# Designing a minibinder against RaiA

This site on RaiA, a ribosome-associated translation inhibitor from Katanobacteria, posed a mixed chemical problem. Nonpolar side chains lay among serines, backbone groups and charges, so a binder had to cover greasy surface without stranding polar atoms away from water.

Target sequence: MQYQITSDNIQMSPSMEVLAKEKVGKLENQLKHLPEDARLIRVVMNKMPDNTFEVKLLITVRGKEYFTDEADYLLETALVKAVDELERMLKKEKVIVSAQEWEQAREAKRATEEDLLDEENLE

Starting 79-residue binder: SRNERDKRKARLSLDWVESIFNSPEFAAPADLELLEFQLEALHRITGGLRDDPEARELRARTQSAEASYQRLKARIAAQ

A model of the two together, with the target as the first chain:
């Protein structure tokens, strides 16, 4: 995955860059099935007047842009919030499928089989 | 719950902050302001946790990280 990590209003430290790459890397495994051009993510980390950090994430997938904007007093938390929200958007658009959706689909199949057995027992 | 979310936030942030002190190439003058703000937020968050062994440990880790920050600040000022 290719990253562009910037700030509009603070000097970026190596520690901030490493942290951003680590947190955004969570999405890398979920995006491996996509073409290389959909594997560029832009990260903007700004310090706000109220001393919170604002994290903006932008990714382009199949010519469509997905954008998140989250904030927290802890930079790591703002990054995690932004990544989690972007993940939810990508799941909603069926760009990626969650492990929970896989497990829920398997559980629904098992429950249907159990319901059939229960119905026979009642009869 | 809010208390358990705040514990998770503090735990993750402390892991990261502590890693900065263990890596000479990341412990630079540009990190001082970042660390000051992170530690201020960590003191606030851990100070608000319900009292239990993990909350006490997180507060102790925050105090230890503050001491490390003060040593880094002093080292950079002497350069």
């Amino acid at each position: 995955m290719q990253y562009q990590i910037t700030s509009d209003n603070i000097q970026m430290s190596p520690s901030m860059e490493v942290l951003a790459k680590e947190k955004v890397g969570k999405l890398e495994n979920q995006l491996k099935h996509l073409p290389e051009d959909a594997r560029l993510i832009r990260v903007v980390m700004n310090k706000m007047p109220d001393n919170t950090f604002e994290v903006k994430l932008l990714i382009t997938v199949r010519g469509k842009e997905y954008f998140t904007d989250e904030a927290d007093y802890l930079l790591e938390t703002a990054l995690v919030k932004a990544v989690d929200e972007l993940e939810r958007m990508l799941k909603k658009e069926k760009v990626i499928v969650s492990a929970q959706e896989w497990e829920q689909a398997r559980e629904a199949k098992r429950a249907t089989e159990e319901d059939l057995l229960d119905e026979e027992n009642l009869e | 719950s809010r208390n358990e979310r705040d514990k998770r936030k503090a735990r993750l942030s402390l892991d990261w902050v502590e890693s900065i002190f263990n890596s000479p190439e990341f412990a630079a003058p540009a990190d001082l302001e970042l660390l000051e703000f992170q530690l201020e937020a960590l003191h606030r968050i851990t100070g608000g946790l319900r009292d239990d062994p993990e909350a006490r440990e997180l507060r102790a880790r925050t105090q230890s990280a503050e001491a490390s920050y003060q040593r880094l600040k002093a080292r950079i000022a002497a350069q």

All structures were modelled, and the effects on binding were estimated from them without experimental testing. Each round altered the best design so far, called the parent sequence.

## Round 1

Arginine in place of Lys9, alanine in place of Ser13 and valine in place of Leu42 reduced predicted binding. Arg9 kept the salt bridge to target Asp72 but left Thr77, the shorter Val42 only grazed target Leu74, and Ala13 preserved serine's contacts. Lost packing was a plausible cause.

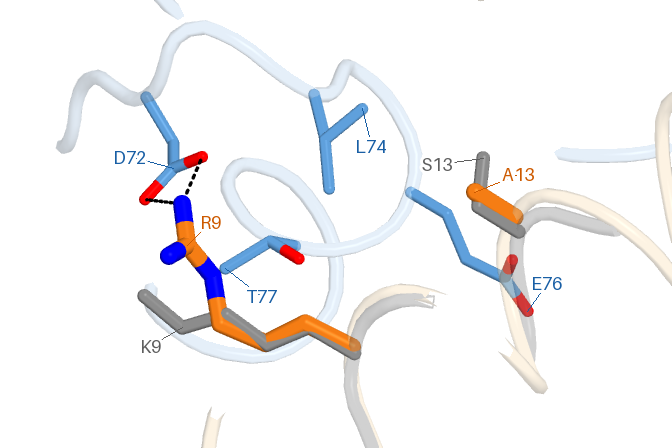
Arginine in place of Lys9 and alanine in place of Ser13 (old side chains gray, new orange), with target Asp72, Leu74, Glu76 and Thr77 (blue). Each close-up shows one of several predicted models, with close polar atoms joined by dashes; the text goes by what most predictions agree on, which may be fewer bonds.

## Round 2

With isoleucine in place of Phe26, methionine in place of Leu42 and arginine in place of Ile45, modelled affinity fell sharply. Phe26 had covered target Pro14, Ser15 and Val18, whereas isoleucine merely brushed Ser15. Binder positions 42 and 45 stopped packing against target Leu74, and Arg45's new salt bridge to target Asp72 apparently could not compensate.

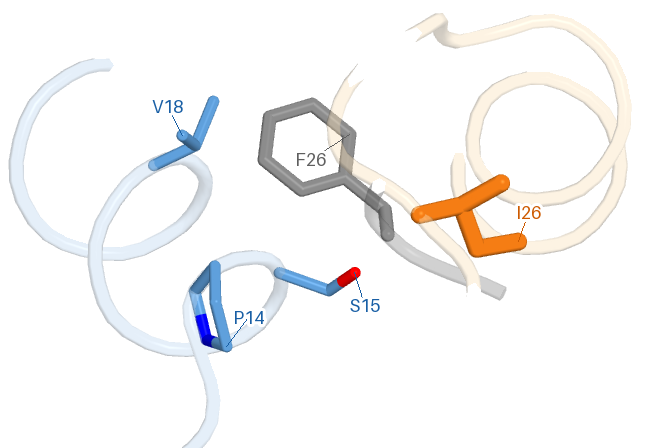
Isoleucine in place of Phe26, with target Pro14, Ser15 and Val18.

## Round 3

For alanine in place of Phe37, the computed verdict was a gain. On the binder's third helix, a ring resting against target Lys47 gave way to a methyl group against target Phe53, perhaps a better nonpolar fit. This variant became the parent sequence.

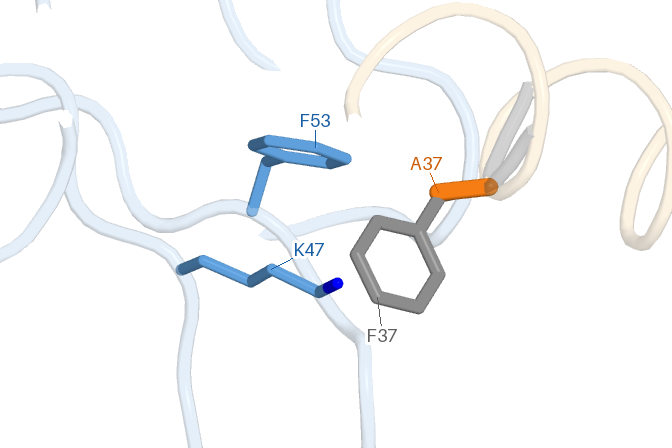
Alanine in place of Phe37, with target Lys47 and Phe53.

## Round 4

Lysine in place of Ser1, arginine in place of Asp6 and valine in place of Trp16: predicted binding deteriorated greatly, and the binder could not be placed reliably. Of the replaced residues, only Trp16 had made steady contacts, with target Ser15, Leu19 and Leu75. Losing its ring was the likeliest cause, though that change was not isolated.

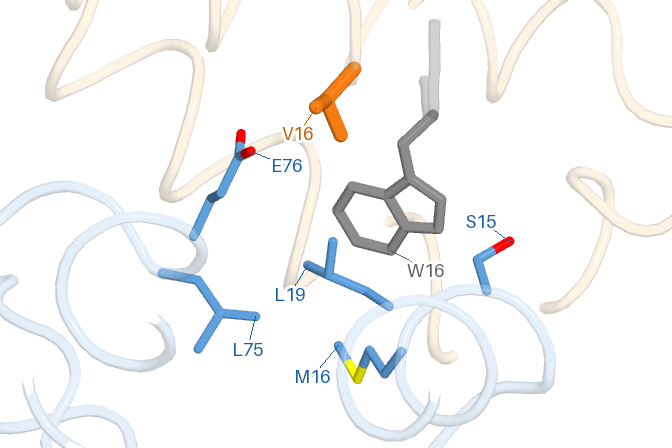
Valine in place of Trp16, with target Ser15, Leu19 and Leu75.

## Round 5

Threonine in place of Ser1, tyrosine in place of Glu33 and lysine in place of Arg44 were predicted to reduce affinity. Binder position 33 traded its salt bridge with target Lys47 for a hydrogen bond, adding contact with target Ile10. The other two positions hardly engaged RaiA, so the lost charge pair may have mattered most.

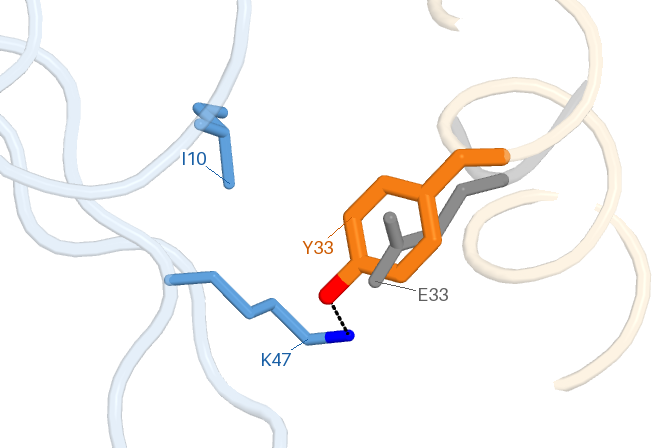
Tyrosine in place of Glu33, with target Ile10 and Lys47.

## Round 6

Asparagine in place of Asp31 greatly reduced computed binding. This binder loop residue had hydrogen-bonded to target Ser13, which the neutral amide scarcely reached. In this setting, the loop seemingly lost an anchor without finding another.

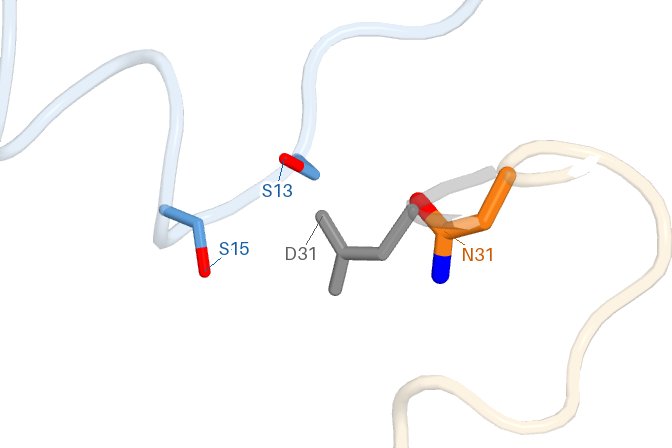
Asparagine in place of Asp31, with target Ser13 and Ser15.

## Round 7

The binder received phenylalanine in place of Trp16, and its expected affinity held steady. The smaller ring lost target Leu75 but still covered Ser15 and Leu19, while binder Glu33 gained packing against target Lys47. Either aromatic ring appeared adequate; the parent sequence kept tryptophan.

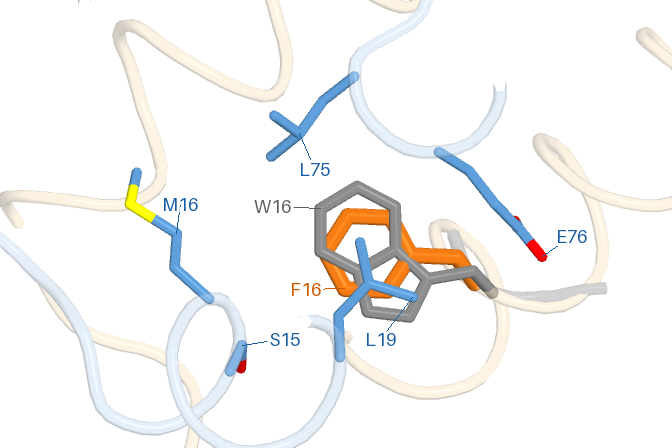
Phenylalanine in place of Trp16, with target Ser15, Leu19 and Leu75.

## Round 8

For serine in place of Lys9, the predicted verdict was neutral. Serine hydrogen-bonded to target Thr77 and removed a positive charge near target Lys81. That possibly offset losing the salt bridge to target Asp72 and binder Trp16's contact with target Leu75. Lysine stayed.

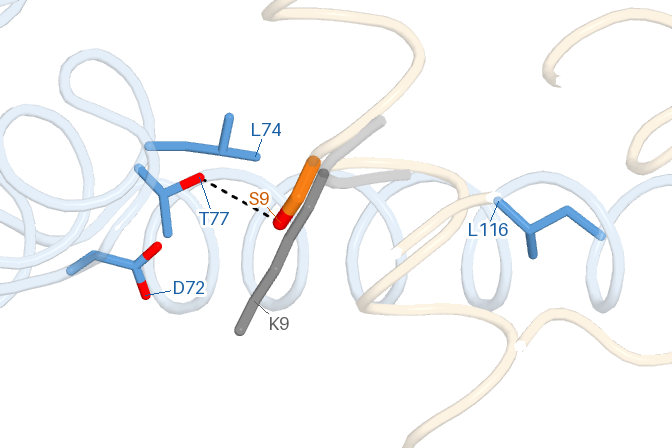
Serine in place of Lys9, with target Asp72, Leu74 and Thr77.

## Round 9

Methionine in place of Gln38: modelled binding deteriorated severely. Glutamine's amide had hydrogen-bonded to the backbone of target Tyr73 and Leu75. Methionine lay against target Phe53, Leu74 and Leu75 but probably left those backbone groups unsatisfied. Binder Ser13 and Glu33 also lost their polar links to target Glu76 and Lys47, respectively.

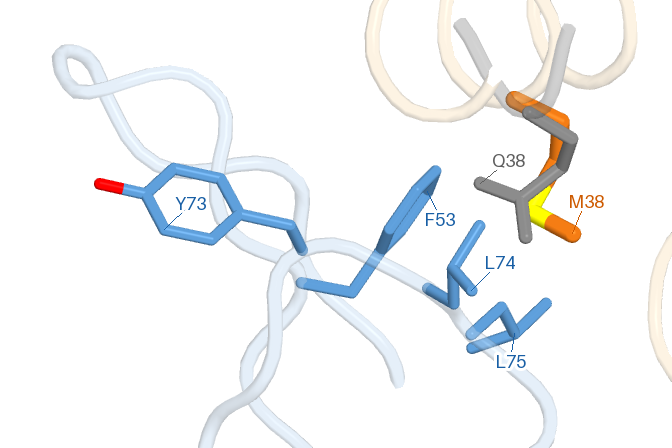
Methionine in place of Gln38, with target Phe53, Tyr73, Leu74 and Leu75.

## Round 10

Aspartate in place of Arg2 was predicted to preserve affinity and was not kept. Arginine had only skimmed target Glu123, and aspartate found no lasting partner, so reversing the charge apparently disturbed little.

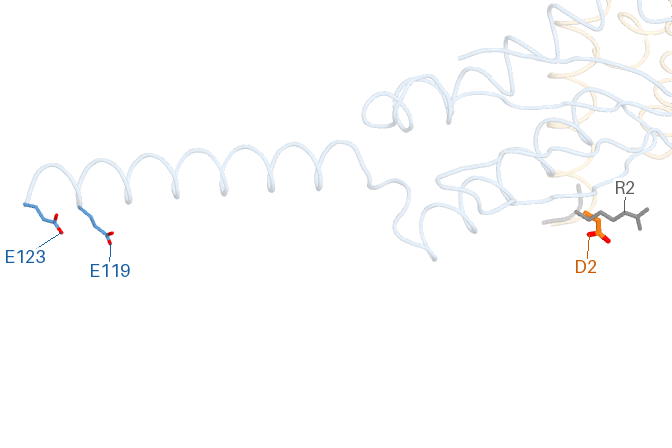
Aspartate in place of Arg2, with target Glu119 and Glu123.

## Round 11

Serine in place of Arg8 did essentially nothing to computed binding. Neither side chain at this first-helix position steadily touched the target, and the parent sequence stood.

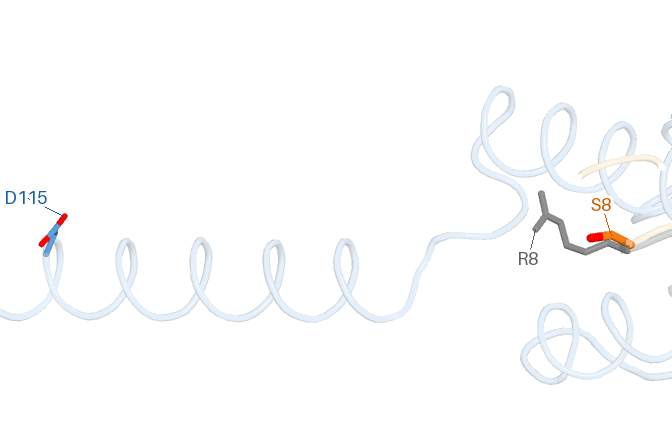
Serine in place of Arg8, with target Asp115.

## Round 12

With proline in place of Glu33, lysine in place of Leu34 and glycine in place of Ala37, predicted affinity fell steeply, and no dependable complex emerged. Glu33 had paired with target Lys47, Leu34 had covered target Met16 and Phe53, and Ala37 had touched that same ring. Burying a charge could have been costly, as could putting proline and glycine in a helix, but these effects were not separated.

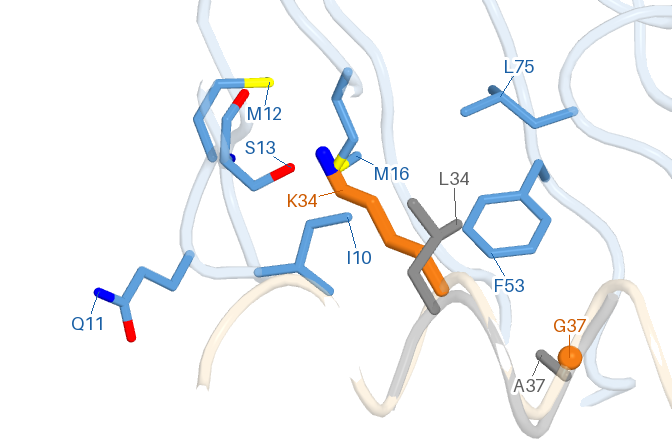
Lysine in place of Leu34 and glycine in place of Ala37, overlaid on the parent's pose, with target Met16 and Phe53.

## Round 13

For asparagine in place of Arg5, the modelled verdict was neutral. Neither residue held a persistent contact with RaiA, and arginine was retained.

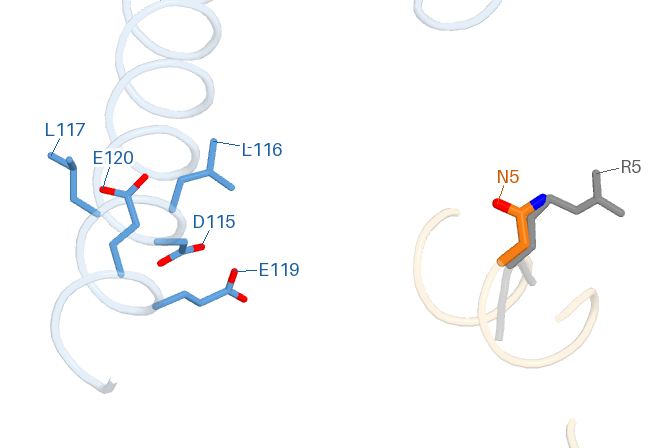
Asparagine in place of Arg5, with target Asp115, Leu116 and Glu119.

## Round 14

Threonine in place of Arg5, aspartate in place of Lys9 and glutamate in place of Ser13: predicted binding deteriorated. Asp9 forfeited the salt bridge to target Asp72, and binder Ala41 lost target Leu74. Glu13 added a hydrogen bond to the backbone of target Glu76 but brought like charges together, suggesting that extra acids suited this acidic patch poorly.

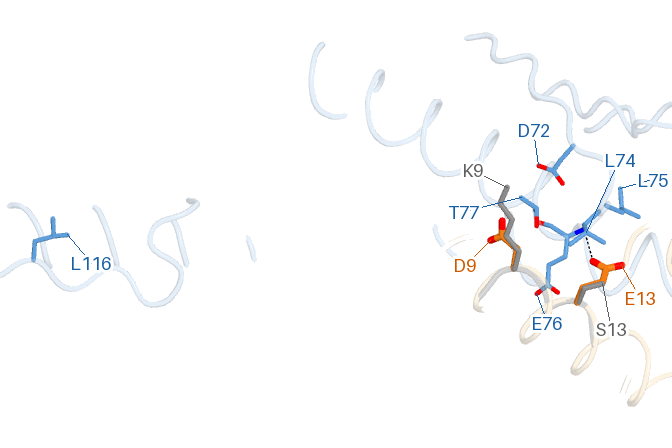
Aspartate in place of Lys9 and glutamate in place of Ser13, with target Asp72, Glu76 and Thr77.

## Round 15

Arginine in place of Leu12 was predicted to enhance affinity. Leucine had hardly reached target Glu76, whereas the longer, positive arginine lay against it and formed a salt bridge. This apparently outweighed its proximity to target Lys23 and the loss of binder Ser13's backbone hydrogen bond to that glutamate. The change entered the parent sequence.

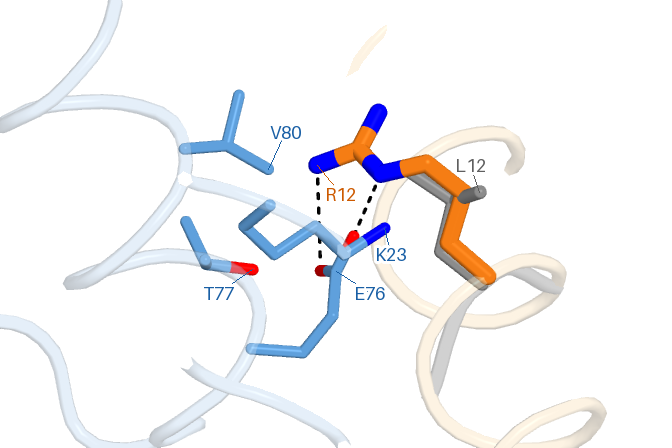
Arginine in place of Leu12, with target Lys23, Glu76 and Val80.

## Round 16

Glutamate in place of Arg44 left expected binding essentially unchanged and was not adopted. Only a glancing contact with target Tyr73 disappeared, and glutamate made no steady replacement.

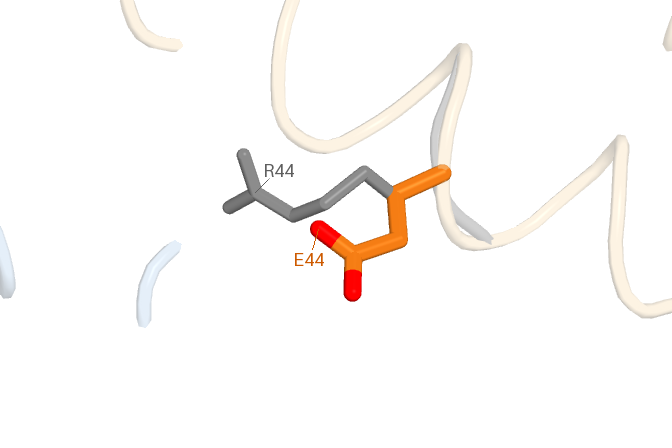
Glutamate in place of Arg44, with no target residue near enough to draw.

## Round 17

The binder took serine in place of Lys9, glutamine in place of Pro29 and asparagine in place of Asp31, and its predicted affinity rose. The pose shifted, and Ser9 gave up the salt bridge to target Asp72. Unlike proline, Gln29 rested against target Pro14, while Asn31 hydrogen-bonded to the backbone of target Gln11 instead of to target Ser13. Binder Phe26 gained contact with target Pro14, and binder Trp16 with target Met16 and the Ser15 backbone.

Alone, in an earlier parent sequence, Asn31 had been very damaging and Ser9 neutral. The shift may have given the amide a new partner, but no single change could be credited. All three were kept.

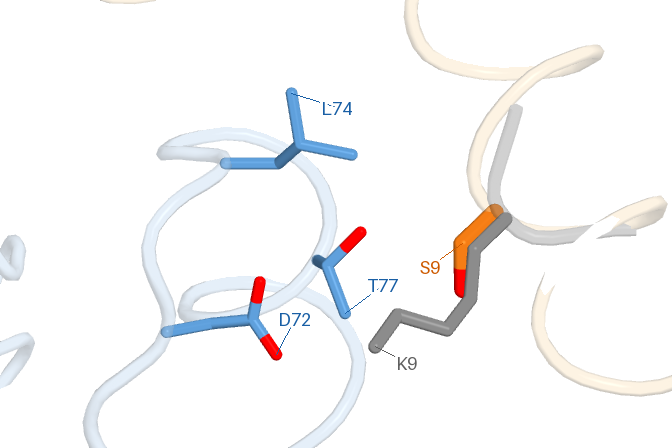
Serine in place of Lys9, with target Asp72, Leu74 and Thr77.

## What the target wanted

The best design came from round 17 and carried Ser9, Arg12, Gln29, Asn31 and Ala37. It was predicted to bind far better than the start, with a confidently modelled interface.

Final sequence: SRNERDKRSARRSLDWVESIFNSPEFAAQANLELLEAQLEALHRITGGLRDDPEARELRARTQSAEASYQRLKARIAAQ

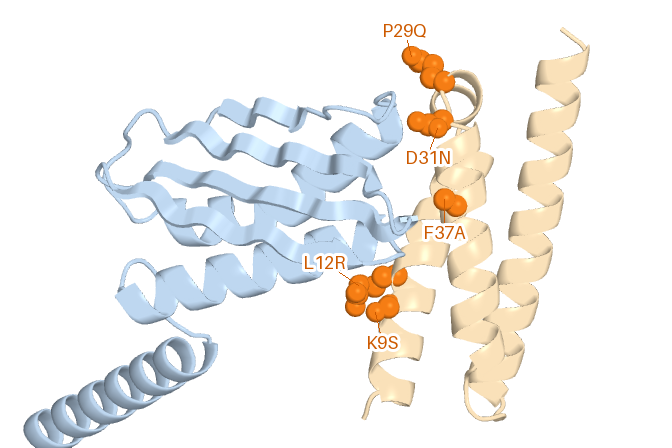
The final complex, with the target pale blue, the binder pale orange and side chains that differ from the start as orange spheres.

The predictions favored aromatic rings at binder positions 16 and 26, over the target helix spanning Pro14 to Leu19. They also favored nonpolar Leu34 and small Ala37 against target Phe53, with binder Ala41, Leu42 and Ile45 around target Leu74. Apart from positions 16 and 37, that reading rested on contacts and combined changes.

Among polar binder residues, the models preferred Gln38 bonding to target backbone, Arg12 pairing with target Glu76, and a satisfied hydrogen bond at position 31, from aspartate or, alongside Ser9 and Gln29, asparagine. Binder positions 2, 5, 8 and 44 appeared tolerant. The predictions argued against methionine at 38 and asparagine alone at 31 and, less directly, against valine at 16, acids at 9 and 13, and lysine at 34 amid helix-weakening residues.